Q: A tryptophan stands out at this site, on a strand near the end of the target chain. The target is a fibronectin type III-like domain-containing protein from an uncultured Acetatifactor species, possibly just one domain of it.

Target: YTSFSYSDLKIQGDGIAAPAVEKGAAVKVSFTVTNTGSCFGEETAQLYLRDLVSSTVKPGKELAGFKKVALHPGESRRVEFAVGSRQLRTLNRNLQWHVEPGGFRVMVGDNAADILLTGEFMLQA

Starting 74-residue minibinder: HLTELQKFIIEFQERQTKIVIEESKPGQEISDEVWDAIEKGEEAIVIAFKKGSEEAQKAIDKALKEILEIVRSQ

Predicted structure:
């Protein structure tokens, strides 16, 4: 049983076009996880997304990725996620999956209920 | 109808998220195969919903079982 801290959230790709995401472009999200306790432990670092403005009803958070990292006391690890069409797509009014332009919140934590870092990015039309 | 369909998608997403996180091994991330299964499950739920709510629920249960099998095989 140990403690972990999260720091240094970076988002690369703010302002890329939604059509480019449909063609394979991705927003890169990274952050650092540190074991701040005195014991070896494993942390499940989780990335969640929220569409700030949606043309359809969506959950408040959707899992966009996770990584289980095993860290010795004092050890840090950089964790990176590619947020592409798989993570950003939503149902439109015609019941089709699309990536829509708009703002998104990035939420990072050790579970869906315990968010430790937040950031935001925009997809362009 | 879209609001009702989205309720089934939300249930699926919450339950598959729990499976994927809890059943994955140390050091793992969501693999392309698991993402493919999630996406196919979502598509199947949309198709089944057009047939009725019972069909949508059955599609959820089937998709979750398939995802569990894939995660455990890795």
């Amino acid at each position: 049983y140990t403690s972990f801290s999260y720091s240094d959230l970076k988002i690369q790709g703010d302002g890329i076009a939604a059509p480019a995401v449909e063609k394979g472009a991705a927003v890169k999200v990274s952050f650092t996880v540190t074991n701040t306790g005195s014991c070896f432990g494993e942390e499940t670092a989780q990335l969640y997304l929220r569409d700030l403005v949606s043309s359809t009803v969506k959950p408040g958070k959707e899992l966009a990725g996770f990584k289980k990292v095993a860290l010795h006391p004092g050890e840090s690890r950089r964790v990176e996620f590619a947020v592409g069409s798989r993570q950003l797509r939503t149902l439109n009014r015609n019941l089709q999956w699309h990536v829509e332009p708009g703002g998104f919140r990035v939420m990072v934590g050790d579970n869906a209920a315990d968010i430790l870092l937040t950031g935001e990015f925009m997809l362009q039309a | 109808h879209l609001t009702e369909l989205q309720k089934f998608i939300i249930e699926f997403q919450e339950r598959q998220t729990k499976i994927v996180i809890e059943e994955s091994k140390p050091g793992q991330e969501i693999s392309d195969e698991v993402w493919d299964a999630i996406e196919k499950g979502e598509e199947a739920i949309v198709i089944a919903f057009k047939k009725g709510s019972e069909e949508a629920q059955k599609a959820i249960d089937k998709a979750l079982k398939e995802i569990l099998e894939i995660v455990r095989s890795q």

What lies behind the answers?

A: Every structure and every effect on binding comes from computation, not experiment. Mutations are always in the binder, and each mutant is compared with the incumbent, the best design so far.

Q: Does E42→K, in helix 2, tend to improve or spoil binding?

A: It is predicted to improve it greatly, and becomes the incumbent. E42 forms a salt bridge with target R89. K42 pairs with target E62 instead and adds a backbone hydrogen bond with W97, the target's tryptophan, while still packing against it. Binder E39 takes over R89, so the gain may come from satisfying acid and base together.

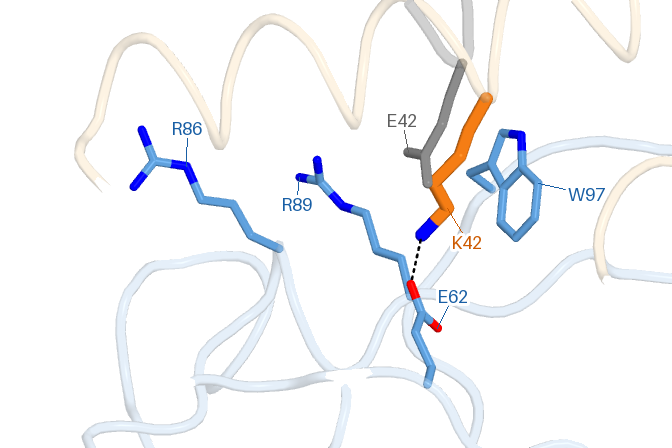
E42→K beside target E62, R86, R89 and W97, with the old side chain gray, the new one orange and target residues blue. Throughout, dashed lines are the polar contacts of just the one model drawn; the discussion ignores those that don't recur across predictions.

Q: Should L5→V in helix 1, together with K42→E, bind worse than the incumbent?

A: Yes, worse in the prediction. The shorter V5 keeps target L91 but loses L95, and E42 abandons target E62 for R89. Undoing the lysine probably hurts, though the valine's share is unknown.

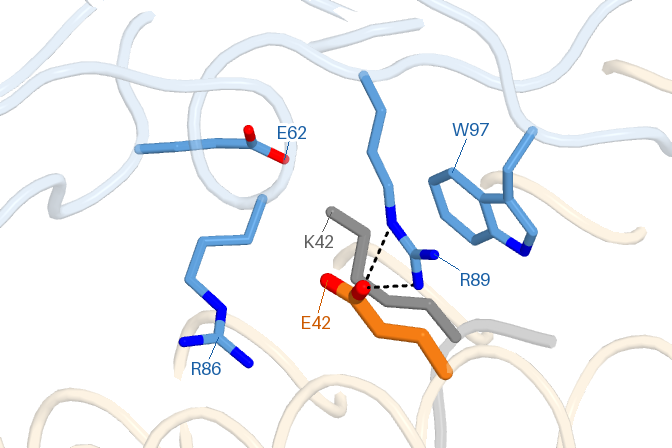
K42→E with target E62, R86, R89 and W97.

Q: Is W35→Y with I38→K, both in helix 2, worth synthesizing for tighter binding?

A: No, it is expected to bind far worse. W35 lies against target A64, R86 and Q87, while I38 has no consistent target contact. The mutant cannot be placed reliably, so neither mutation can be singled out.

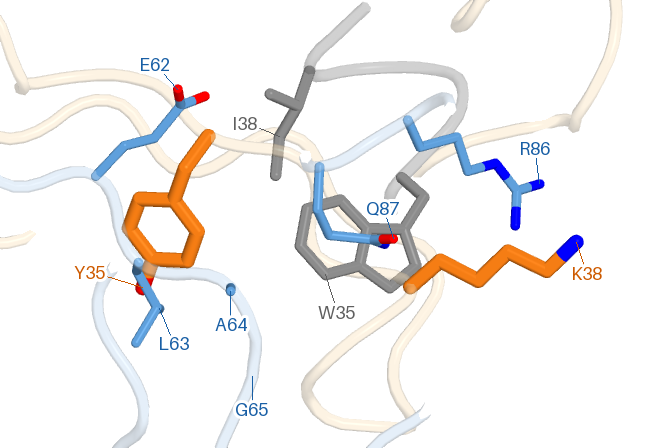
W35→Y and I38→K laid onto the incumbent's pose, near target E62, A64, R86 and Q87.

Q: Does S24→Y, in the loop between helices 1 and 2, help or hurt?

A: It is predicted to hurt. Either residue touches target F66, but the backbone hydrogen bond with target K68 disappears. The bulky ring may disturb the loop's fit.

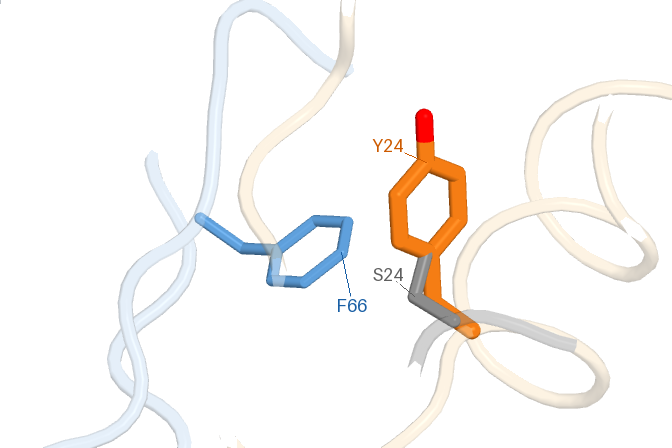
S24→Y with target F66.

Q: Should T17→S, in helix 1, bind worse?

A: No, the prediction is about the same, and the incumbent stays. Serine lacks threonine's methyl group and loses target Y48 while keeping L63, which suggests the Y48 contact matters little.

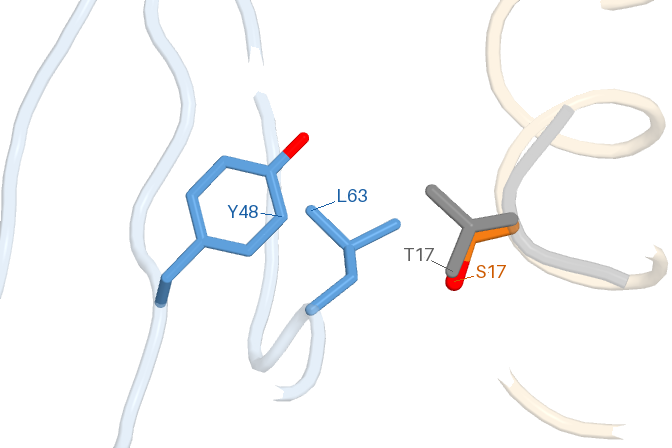
T17→S with target Y48 and L63.

Q: Is the loop mutant I30→R worth making?

A: No, its predicted binding is far worse. I30 rests on target L63 and F66, whereas arginine keeps only L63, and binder E39 loses its salt bridge with target R89. A charged side chain probably suits this hydrophobic patch poorly.

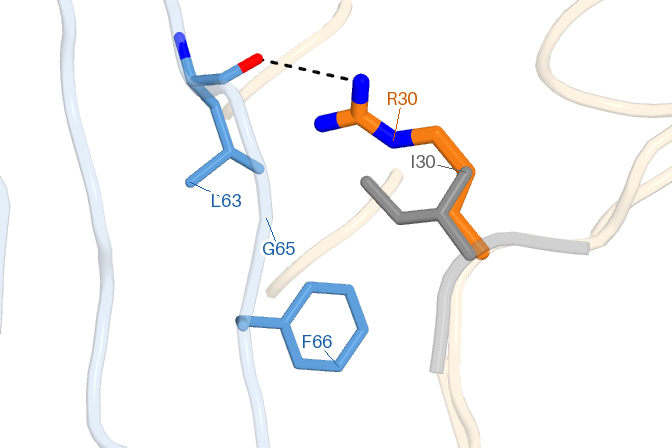
I30→R with target L63, G65 and F66.

Q: What does I21→H, in helix 1, do to binding?

A: It spoils it badly in the model. I21 nestles against target Q46, L63 and F66, but histidine only grazes T44, Q46, F66 and K68. Its flat, polar ring seems unable to fill the same space.

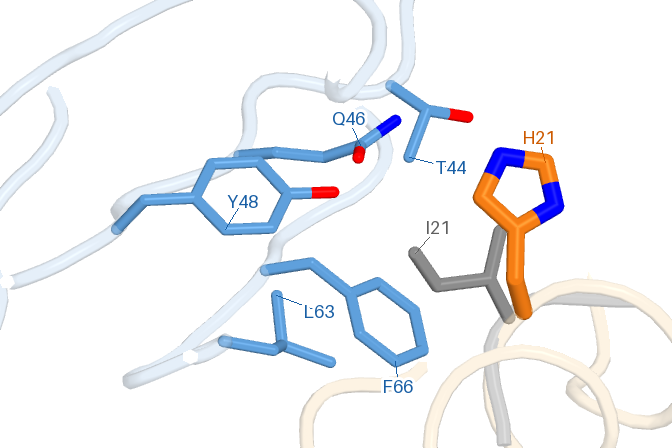
I21→H with target T44, Q46, Y48, L63 and F66.

Q: Should I21→N bind worse than the incumbent?

A: Yes, far worse by prediction. Asparagine retains only target F66, and a new backbone hydrogen bond between binder G27 and target K68 does not compensate. Both polar replacements point to a need for nonpolar packing here.

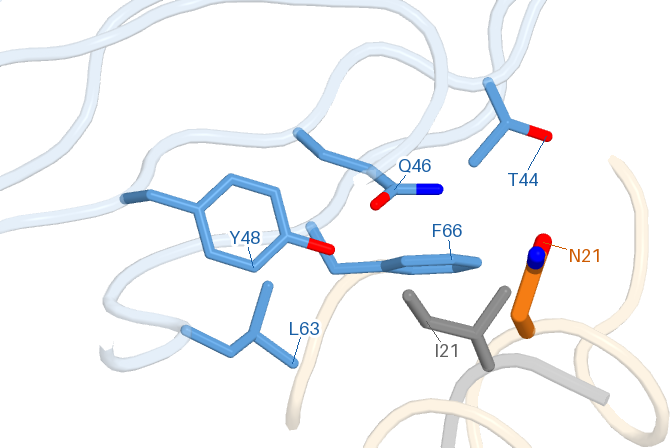
I21→N with target T44, Q46, Y48, L63 and F66.

Q: Is E43→I, in helix 2, worth synthesizing?

A: Likely yes: it is predicted to bind better and becomes the incumbent. E43 only brushes target W97, while isoleucine packs against both L91 and W97, plausibly a better match for their nonpolar surfaces. Helix 1 contacts also move, leaving target L91 and W97 for more of the T56–P59 loop.

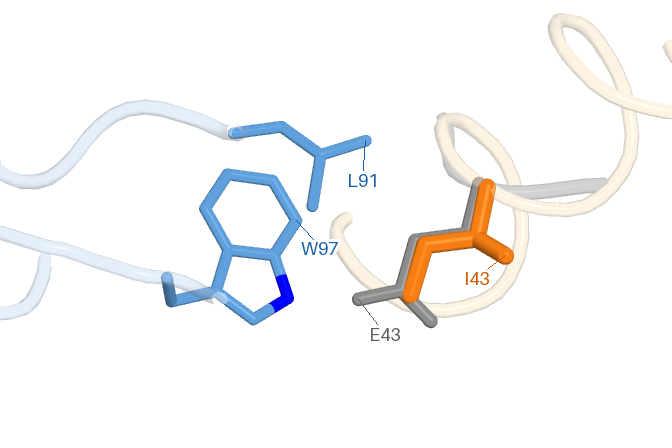
E43→I with target L91 and W97, the old binder laid onto the new pose.

Q: Does Q13→L, in helix 1, improve or spoil binding?

A: It is predicted to spoil it severely. Q13 hydrogen-bonds to the backbone of target P59 and lies against E62. Leucine's side chain cannot make that bond, a possible cause, though the mutant has no dependable pose to inspect.

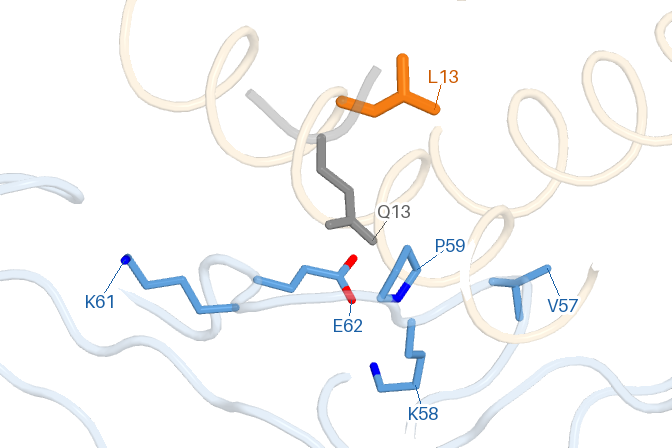
Q13→L laid onto the incumbent's pose, with target V57, K58, P59, K61 and E62.

Q: Should I43→M bind worse?

A: Yes, the model puts it below the incumbent. Methionine keeps target L91 but loses W97, and helix 1 gives up some contact with the target loop. Being hydrophobic is apparently not enough, and isoleucine's branched shape may fit better.

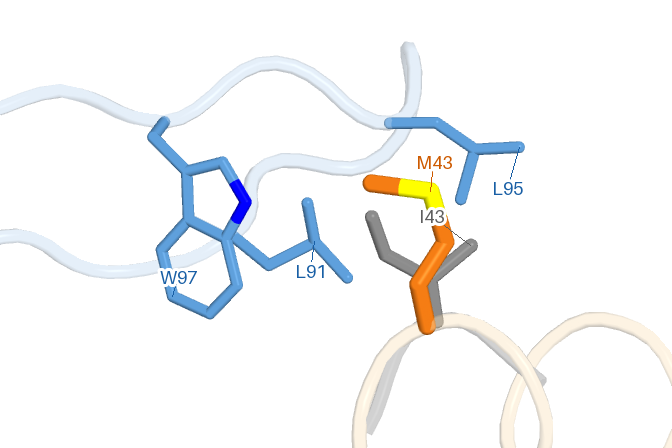
I43→M with target L91, L95 and W97.

Q: Is I10→V in helix 1, combined with W35→E, worth making?

A: No, it is expected to bind far worse, and the pose shifts. V10 loses target P59, only skimming K58 and G60. E35 touches target R86 and hydrogen-bonds to Q87, but loses A64. Both side chains shrink, and either could be responsible.

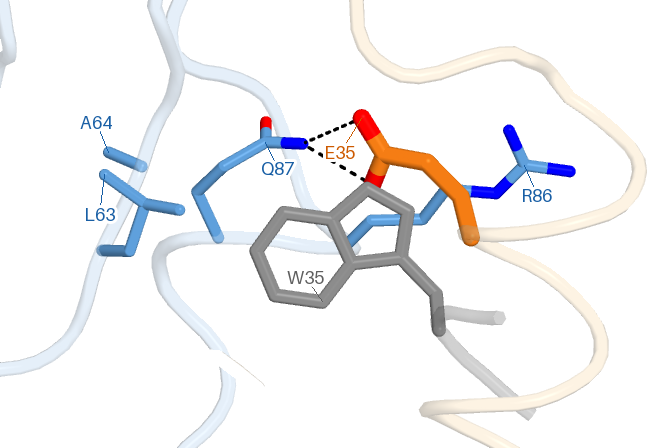
W35→E with target L63, A64, R86 and Q87.

Q: Do E39→F and K42→N, both in helix 2, help or hurt?

A: Together they cause a large predicted loss. F39 still touches target R86, R89 and W97, but cannot form E39's salt bridges with the arginines. N42 keeps W97 but loses the bridge to target E62 and a hydrogen bond to the V57 backbone. Lost charge pairing probably outweighs any relief from K42's closeness to the like-charged target K58.

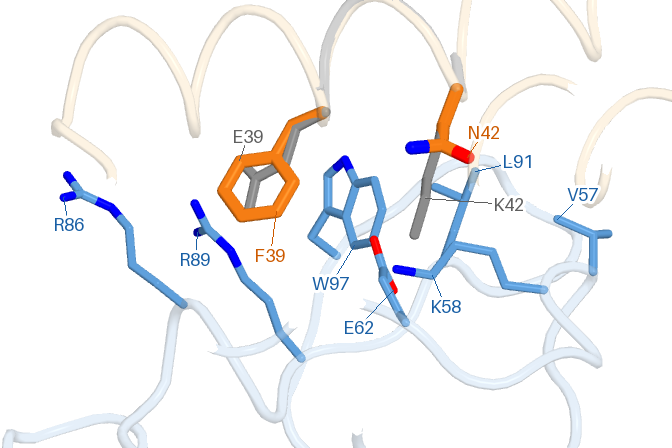
E39→F and K42→N with target V57, K58, E62, R86, R89 and W97.

Q: Should I9→G with V20→W, both in helix 1, bind worse?

A: Yes, worse as modelled. Glycine gives up I9's packing on target V57 and P59 and may weaken the helix. W20, for all its size, contacts only target F66, as valine does. Their separate effects are unknown.

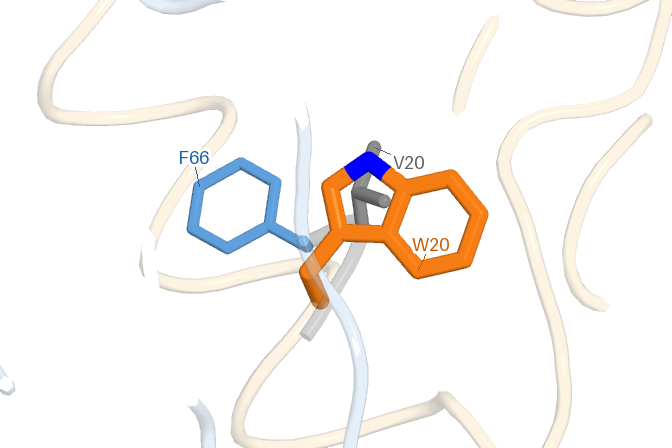
V20→W with target F66, the old binder laid onto the new pose.

Q: Is W35→L by itself worth synthesizing?

A: No, predicted binding is far worse, with no trustworthy pose. This mutant isolates position 35, and suggests that a smaller hydrophobic side chain cannot replace the broad ring lying against target A64, R86 and Q87.

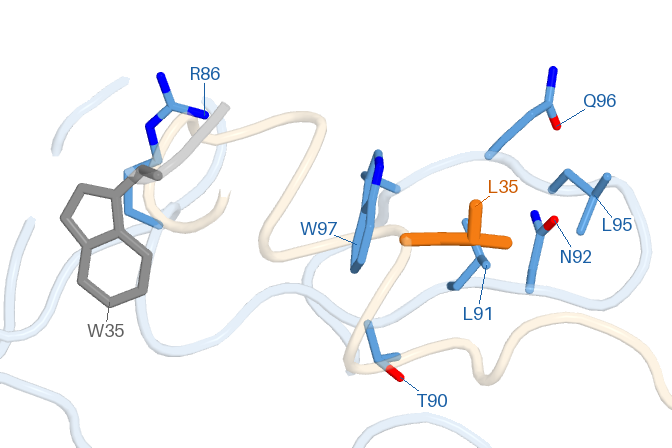
W35→L laid onto the incumbent's pose, with target R86, L91, L95 and W97.

Q: Do Q16→Y in helix 1 and F49→L in helix 2 tend to improve or spoil binding?

A: They are predicted to improve it, giving a new incumbent. Q16 hardly reaches target E62, whereas tyrosine packs against it and forms a hydrogen bond, although binder W35 loses target A64. Neither F49 nor L49 makes lasting target contact. Tyrosine is the more obvious explanation, but an effect of L49 on the binder's fold cannot be excluded.

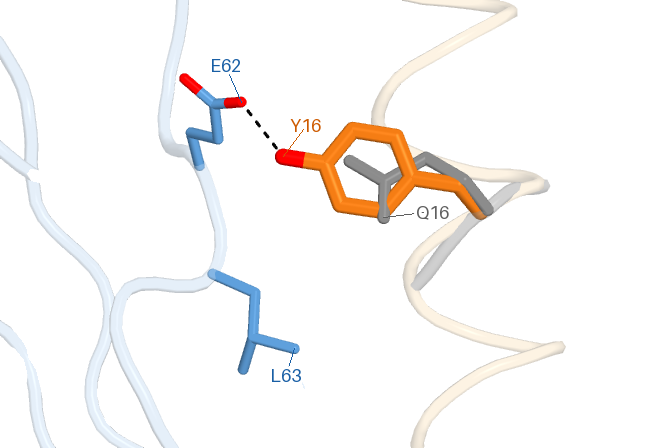
Q16→Y with target E62 and L63.

Q: Which design is best overall?

A: That one, carrying Q16→Y, E42→K, E43→I and F49→L. It is predicted to bind far better than the start, with a confidently modelled interface.

Final design: HLTELQKFIIEFQERYTKIVIEESKPGQEISDEVWDAIEKGKIAIVIALKKGSEEAQKAIDKALKEILEIVRSQ

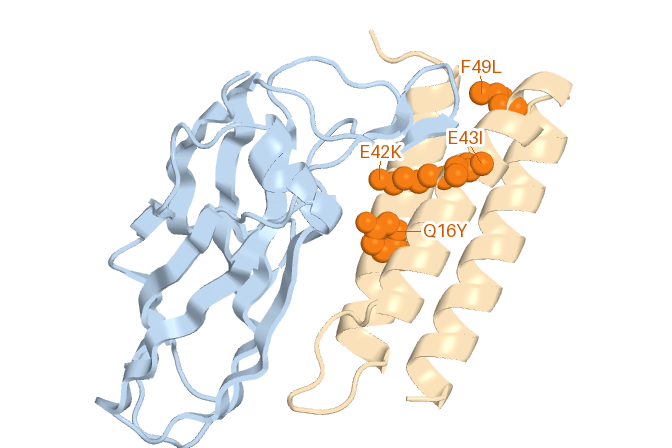
The final complex, with the target pale blue, the binder pale orange and side chains that differ from the start as orange spheres.

Q: What does this target want from a binder?

A: The predictions favor hydrophobic side chains of the appropriate shape: binder I21 and I30 on target L63 and F66, I43 on target L91 and W97, and W35 across target R86 and Q87. They also favor matched charges, with binder K42 facing target E62 and binder D32, D36 and E39 facing the target's arginines, R86 and R89, though the aspartates are untested. Binder Q13 supplies a hydrogen bond to the target's loop backbone, and Y16 probably helps at target E62.

Position 17 tolerates serine. The changes to avoid, by these predictions, are polar or charged residues at binder positions 21 and 30, a smaller residue at 35, leucine at 13, methionine at 43, a bulky ring at 24, and removing the charges at 39 and 42 together.